# Fitting a helical minibinder to pseudoazurin

A protein surface made largely of loops poses a chemical problem: a binder must cover its greasy side chains while still offering partners to the polar groups between them. This site on pseudoazurin, from Gammaproteobacteria, mixes methionines, prolines and a leucine with histidine, asparagine and charged residues.

Target sequence: MSSISLRGAILALAMASTSALAADHEVKMLNQGKDGMMTFEPGFLNVAAGDTVTFLPTDMAHNTHSVLSPAEGATWNGSMGEKITVTLNKEGVYLYQCDPHLPLGMVGVIQVGEASNLKDAKKHAEGMNDRIAVNKERLQQYLGLVK

Starting binder, 92 residues: SKKEKKLKKVEKAFEYQRKYYKREYKKQMAKEEKEDKKAMKKKGKGKGRRRRDRREYERRVRELRRLYREIMRESNQLRRIMLRQVDRQFRQ

The two are predicted to dock like this:
Amino acid sequence: MSSISLRGAILALAMASTSALAADHEVKMLNQGKDGMMTFEPGFLNVAAGDTVTFLPTDMAHNTHSVLSPAEGATWNGSMGEKITVTLNKEGVYLYQCDPHLPLGMVGVIQVGEASNLKDAKKHAEGMNDRIAVNKERLQQYLGLVK
Amino acid sequence: SKKEKKLKKVEKAFEYQRKYYKREYKKQMAKEEKEDKKAMKKKGKGKGRRRRDRREYERRVRELRRLYREIMRESNQLRRIMLRQVDRQFRQ
Repeated sequence: MSSISLRGAILALAMASTSALAADHEVKMLNQGKDGMMTFEPGFLNVAAGDTVTFLPTDMAHNTHSVLSPAEGATWNGSMGEKITVTLNKEGVYLYQCDPHLPLGMVGVIQVGEASNLKDAKKHAEGMNDRIAVNKERLQQYLGLVK
Repeated sequence: SKKEKKLKKVEKAFEYQRKYYKREYKKQMAKEEKEDKKAMKKKGKGKGRRRRDRREYERRVRELRRLYREIMRESNQLRRIMLRQVDRQFRQ
């Protein structure tokens, strides 16, 4: 009983410390951005565990749909034109897309802390690339930014 | 030819996009109709609230139609731009 109580107190302190620095990030959904047509901006985002990401329907014809997440990581599937906020508590690489614009290369990559699932993400991205006709290099360029 | 294959991939991508938008538009319209039918059947609503709910439904339906038309118009414009980009890619 006493050893469990001491561990409980230590874990509570560690968890409180971890969440004190959470940040909010924004990703715009655009017809035309810095990386070309049909983009999430930024297309690659590196965040800390516990941070939020808000997808902004800056242009209305897009959605955001997670298609790969680390084990027990967040998943999302937004409606067209929907503003979505997700909290990313699990470390790893997340891949997402705009569903109607996947063939046009509208994809994004989020790294949360340690990229322990990078091998799985690269394998999944190969399958996505088979569905991409325009801007075919974009997904691999974003994945190349993962550290 | 490599140009013809890439042009065909772009056309197929926009065909996929148009089918996706049509399905989503139909789904959203059906959802609005279902919610309107529910709202009209509720007991206890006064005549004024029913008229207000009906006007709000009609406004949402008009907005969905406008958005769908705008998306399709923009899609056609973007298709032309992308076909031109492919054409330029293969020019000397």

Binder helix 1 lay across the target's Asp99, Pro100, His101, Pro103 and Leu104, while helix 2 met Asn31, Met37, Met38, Met60 and Ala61. All structures and binding changes described here were computed, and none was measured. Each round modified the best design so far, called the reference.

## 1. Y20N

In the model, Y20N rendered the binder less sticky toward the target. Binder Tyr20, on helix 1, had rested against target Asp99 and Pro100, but the asparagine variant had no reliable placement. Aromatic rings stack well on proline, and a short amide probably could not replace that surface.

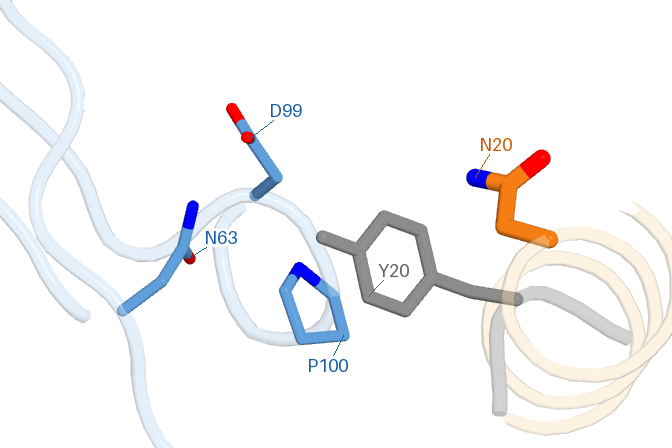
Y20N near target Asn63, Asp99 and Pro100, with the old side chain gray, the new one orange and target residues blue. Dashes in these pictures mark polar contacts in a single prediction; the description keeps to bonds found in a majority of the models.

## 2. Y20L

Y20L placed the binder below the reference in predicted binding. Leucine is hydrophobic but lacks a flat face to lay on target Pro100, and again the docking was uncertain. Greasiness alone seemed insufficient here.

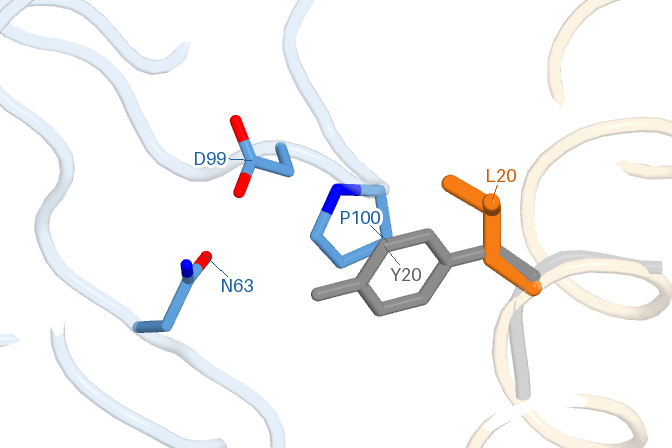
Y20L, laid onto the earlier design's pose, near target Asn63, Asp99 and Pro100.

## 3. L78M

Given L78M, the binder was expected to bind far better. Binder Leu78, on helix 2, had packed against target Met37 and Met38. Methionine kept both contacts and also reached Asn31, so its unbranched, flexible chain may have fitted these loops more easily. This became the reference, in which binder Tyr20 also touched target Met80.

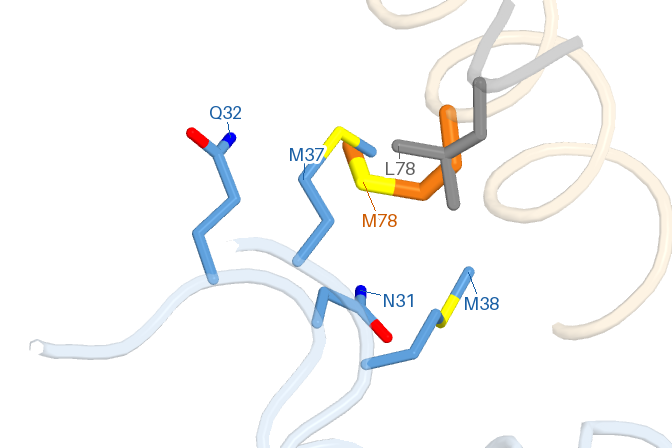
L78M near target Asn31, Gln32, Met37 and Met38.

## 4. Y20D

Following Y20D, modelled binding was much weaker. The tyrosine had covered target Met80, Asp99 and Pro100, whereas the aspartate variant found no convincing position. The substitution removed the ring and plausibly added repulsion from Asp99.

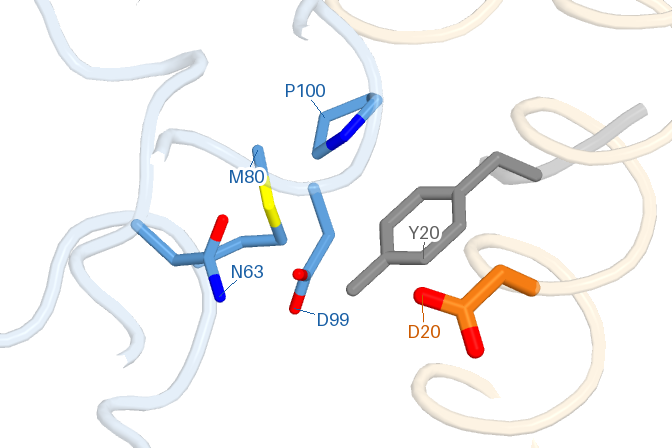
Y20D near target Asn63, Met80, Asp99 and Pro100.

## 5. Y20W

The Y20W variant showed predicted binding on par with the reference. Tryptophan covered the same three target residues as tyrosine, and binder Ile71 gained a contact with target Met80. A larger aromatic ring apparently served about as well, and the reference kept Tyr20.

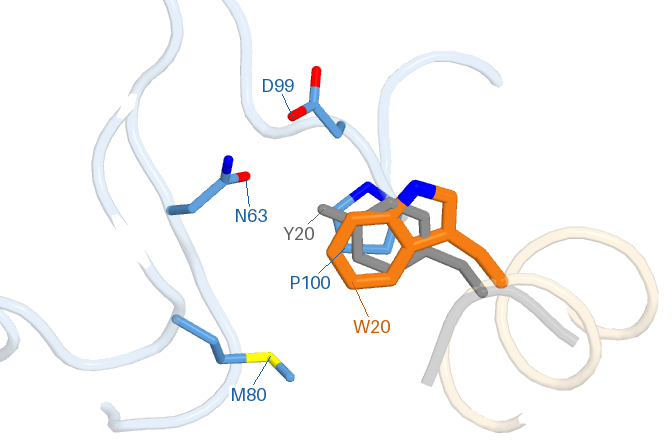
Y20W near target Asn63, Met80, Asp99 and Pro100.

## 6. F14L, Y20F, I71T and I81T

Computed binding after F14L, Y20F, I71T and I81T was far weaker, with no dependable docking. In the reference, binder Phe14 had touched target Met38 and Leu104, Ile71 had touched Ala61, and Ile81 had touched Met37. Shrinking these side chains or making them polar may have eroded the packing, but their effects could not be separated from the loss of the Tyr20 hydroxyl.

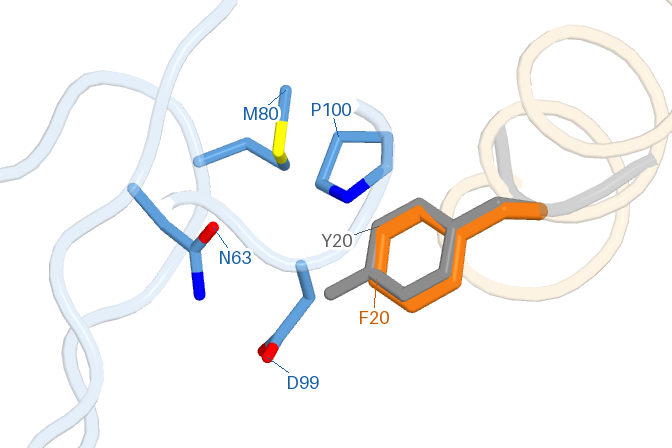
Y20F near target Asn63, Met80, Asp99 and Pro100.

## 7. Y21T, I71L, E74L and M78I

Together, Y21T, I71L, E74L and M78I made the modelled binder much less sticky, leaving its placement unresolved. Binder Tyr21 had hydrogen-bonded to target His101 and the Ala61 backbone while packing on Met80 and Pro100, a span threonine is unlikely to cover. Leucine could not make binder Glu74's hydrogen bond to target Asn31, and the side chains at 71 and 78 changed shape. Any of these could have contributed.

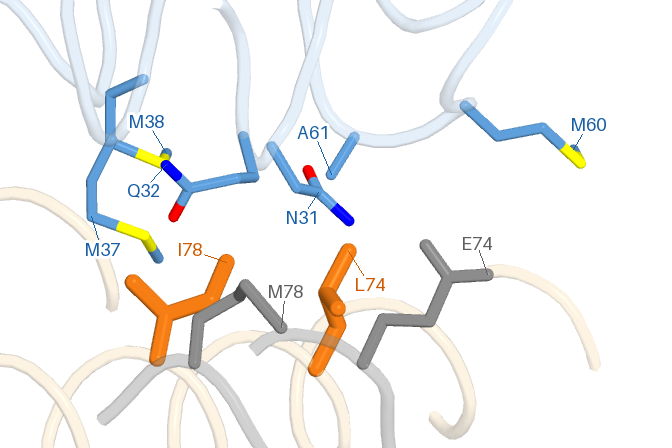
M78I and E74L near target Asn31, Met37, Met38, Met60 and Ala61.

## 8. K3M

The prediction put K3M about level with the reference. Neither lysine nor methionine at this early helix 1 position kept contact with the target, and the substitution was not retained.

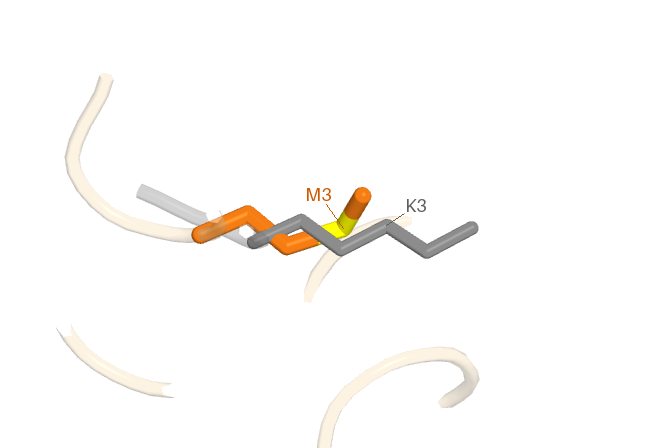
K3M, with no target residue close enough to be drawn.

## 9. Y20E

With Y20E, the binder was expected to bind far worse. No trustworthy arrangement replaced the tyrosine's packing on target Met80, Asp99 and Pro100. Glutamate is longer than aspartate but probably shared its drawbacks: no ring, and a negative charge near Asp99.

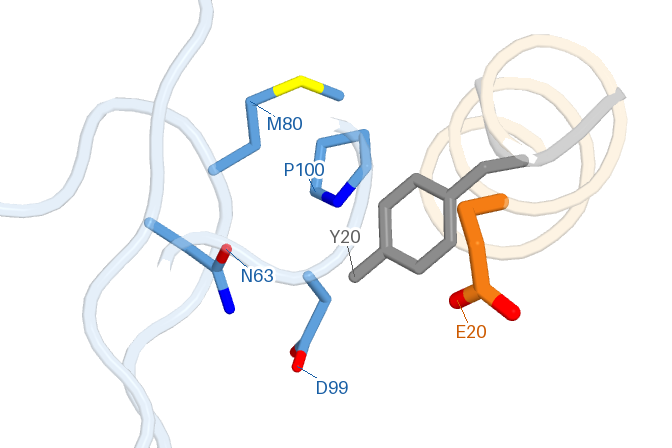
Y20E near target Asn63, Met80, Asp99 and Pro100.

## 10. F14M, Q17I, Y20W and Y21W

Following F14M, Q17I, Y20W and Y21W, the binder held the target much more weakly in the model. Binder Met14 lost target Met38 and only grazed Leu104. Ile17 packed on His101 and Leu104 but lacked the glutamine's hydrogen bond to His101. Trp21 packed on Ala61, Met80 and Pro100 without either of the tyrosine's hydrogen bonds.

Elsewhere, binder Ala13 lost target Leu104, and Glu74 and Met78 lost Asn31. Trp20 kept its contacts and had been neutral alone, so suspicion fell on the other three substitutions. Nonpolar contact seemed a poor exchange for hydrogen bonds around His101.

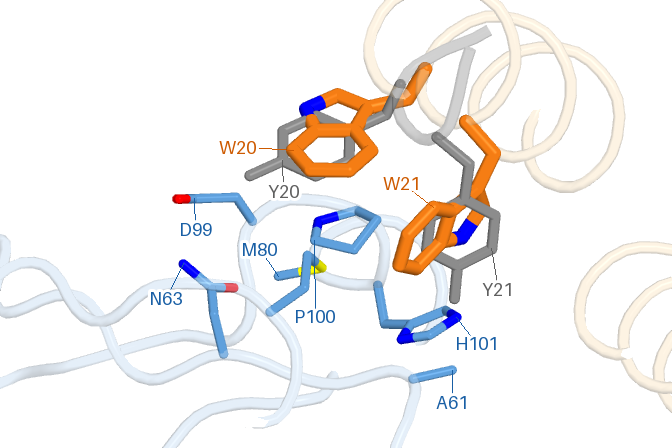
Y21W and Y20W near target Ala61, Met80, Asp99, Pro100 and His101.

## 11. A13S, Y16F and Y20F

The variant with A13S, Y16F and Y20F showed far weaker predicted binding and no settled orientation. Binder Ala13 had sat against target Pro103 and Leu104, and Tyr16 against Pro100 and Pro103. Serine brought a hydroxyl to a nonpolar spot, while both tyrosines lost theirs. Neither tyrosine had shown a hydrogen bond to the target, so the contacts did not fully explain the drop.

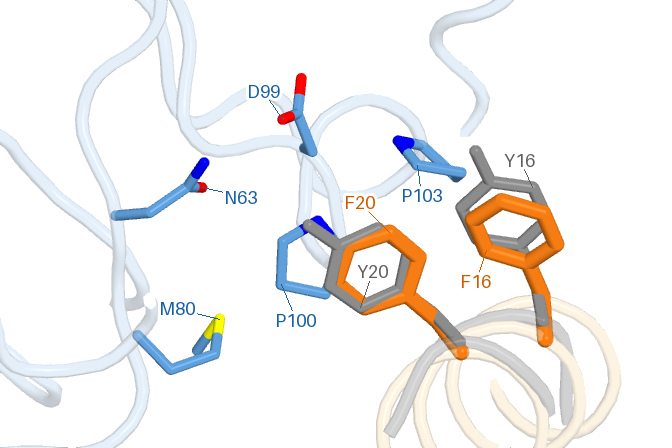
Y20F and Y16F, laid onto the earlier design's pose, near target Met80, Asp99, Pro100 and Pro103.

## 12. Q17E, Y20W and E74Q

Predicted binding after Q17E, Y20W and E74Q was stronger. Binder Glu17 preserved the hydrogen bond and packing with target His101, Gln74 preserved the bond to Asn31, and Trp20 covered the same patch as tyrosine. Binder Tyr16 gained a hydrogen bond to target Arg131, and Ile71 reached Met80.

A carboxylate may accept a histidine's hydrogen bond better than an amide does, although neither Q17E nor E74Q was tested alone. All three substitutions entered the reference.

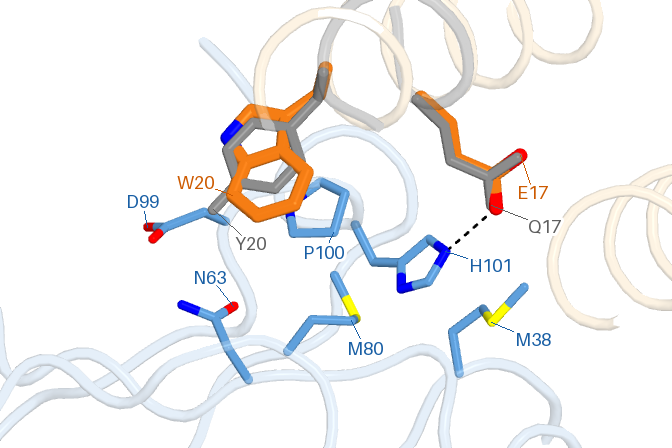
Y20W and Q17E near target Met80, Asp99, Pro100 and His101.

## 13. K47R

K47R left the modelled binder about as sticky as before. This helix 2 position stayed positively charged and had no lasting target contact with either side chain. The reference kept lysine.

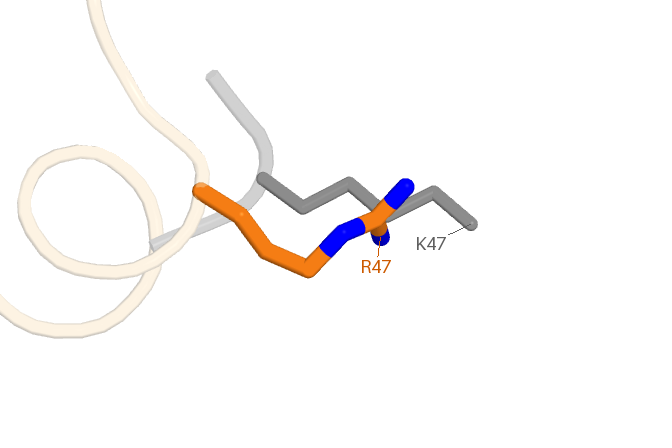
K47R, with no target residue close enough to be drawn.

## 14. K6E, K19A, E24K and M78N

The combination of K6E, K19A, E24K and M78N ranked above the reference in predicted binding. The first three, on helix 1, had no persistent target contact before or after. Binder Asn78 still packed on target Met37 and Met38 but gave up methionine's contact with Asn31, which was evidently dispensable here.

Binder Tyr21 added packing on target Ala61, and Glu70 and Gln74 on Met60, while Leu67 lost Met60 and Trp20 lost Met80. Gln74 now hydrogen-bonded to the Met60 backbone. The binder may have settled slightly differently, but no single substitution could be credited. All four were carried forward.

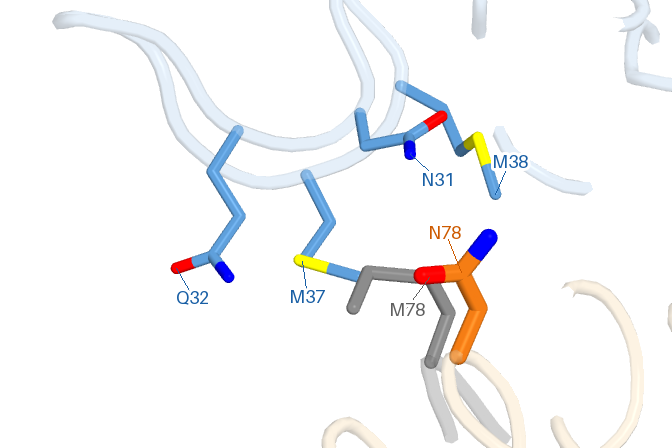
M78N near target Asn31, Gln32, Met37 and Met38.

## 15. K9H, A13E, E17L and M82V

Given K9H, A13E, E17L and M82V, the binder was expected to bind much worse, and it could not be placed with confidence. Binder Lys9 had touched target Ala133, and Met82 had touched Met37 and Leu104; both replacements were shorter. Glu13 brought bulk and charge where alanine had met Pro103 and Leu104, and Leu17 could not hydrogen-bond to His101. Each was a plausible cause.

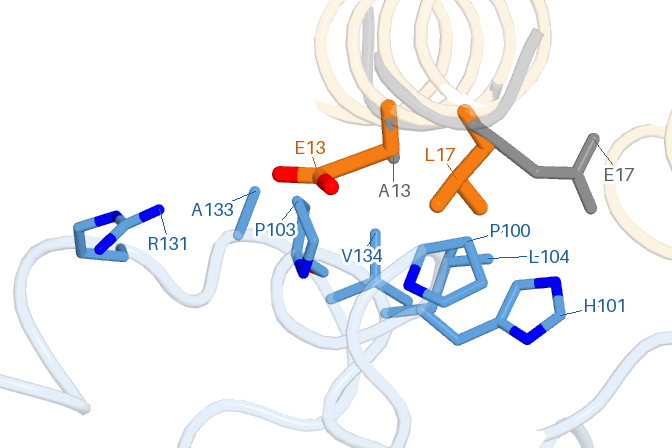
E17L and A13E, laid onto the earlier design's pose, near target His101, Pro103, Leu104 and Arg131.

## 16. Y16S, E17D, I71V and Q74F

Following Y16S, E17D, I71V and Q74F, computed binding was far weaker and the docking unreliable. Serine removed the binder ring that had met target Pro100, Pro103 and Arg131. Aspartate and valine shortened the reach toward His101 and toward Ala61 and Met80, respectively, while phenylalanine could not replace the side-chain hydrogen bond to the Met60 backbone. These losses may have compounded, and the reference stood.

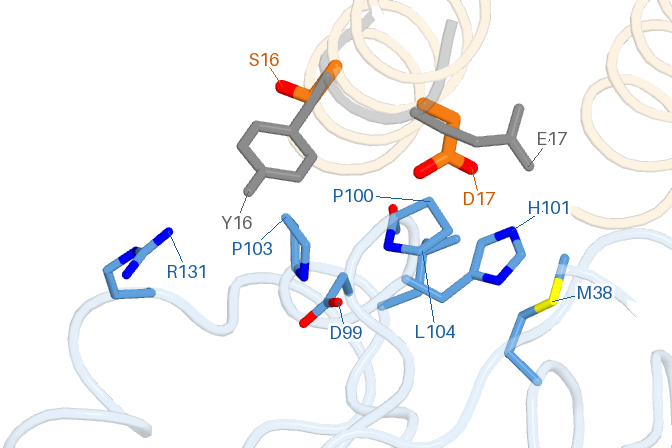
E17D and Y16S, laid onto the earlier design's pose, near target Pro100, His101, Pro103 and Arg131.

## What the target wants from a binder

The best design came from round 14, with far stronger predicted binding than the start and a confidently modelled interface. It carried K6E, Q17E, K19A, Y20W, E24K, E74Q and L78N.

Final sequence: SKKEKELKKVEKAFEYERAWYKRKYKKQMAKEEKEDKKAMKKKGKGKGRRRRDRREYERRVRELRRLYREIMRQSNQNRRIMLRQVDRQFRQ

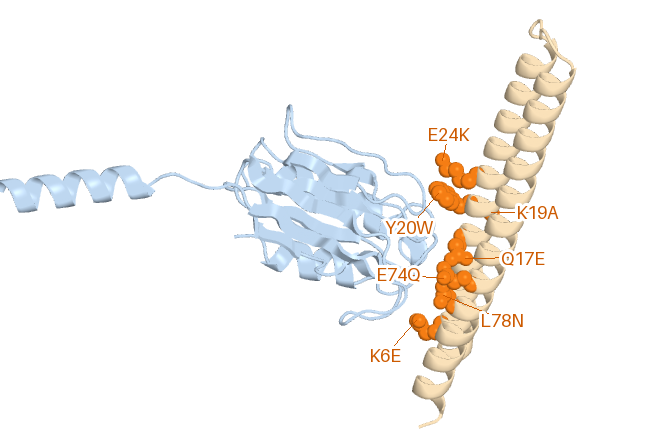
The final complex, with the target pale blue, the binder pale orange and side chains that differ from the start as orange spheres.

The predictions most clearly favored tyrosine or tryptophan at binder position 20, over target Pro100, and disfavored leucine, asparagine and especially acids there. At position 78, beside target Met37 and Met38, methionine far outperformed leucine, and asparagine was compatible with the best design.

On the less direct evidence of grouped substitutions, they favored hydrogen-bonding partners for target His101 (binder Glu17 and Tyr21), Arg131 (Tyr16) and the Met60 backbone (Gln74). Around these, they favored a small Ala13 against target Pro103 and Leu104, and substantial hydrophobic side chains at binder positions 14, 71, 81 and 82. Combinations that shrank this packing or traded hydrogen bonds for nonpolar groups were predicted to bind much worse, while lone substitutions away from the interface made little difference.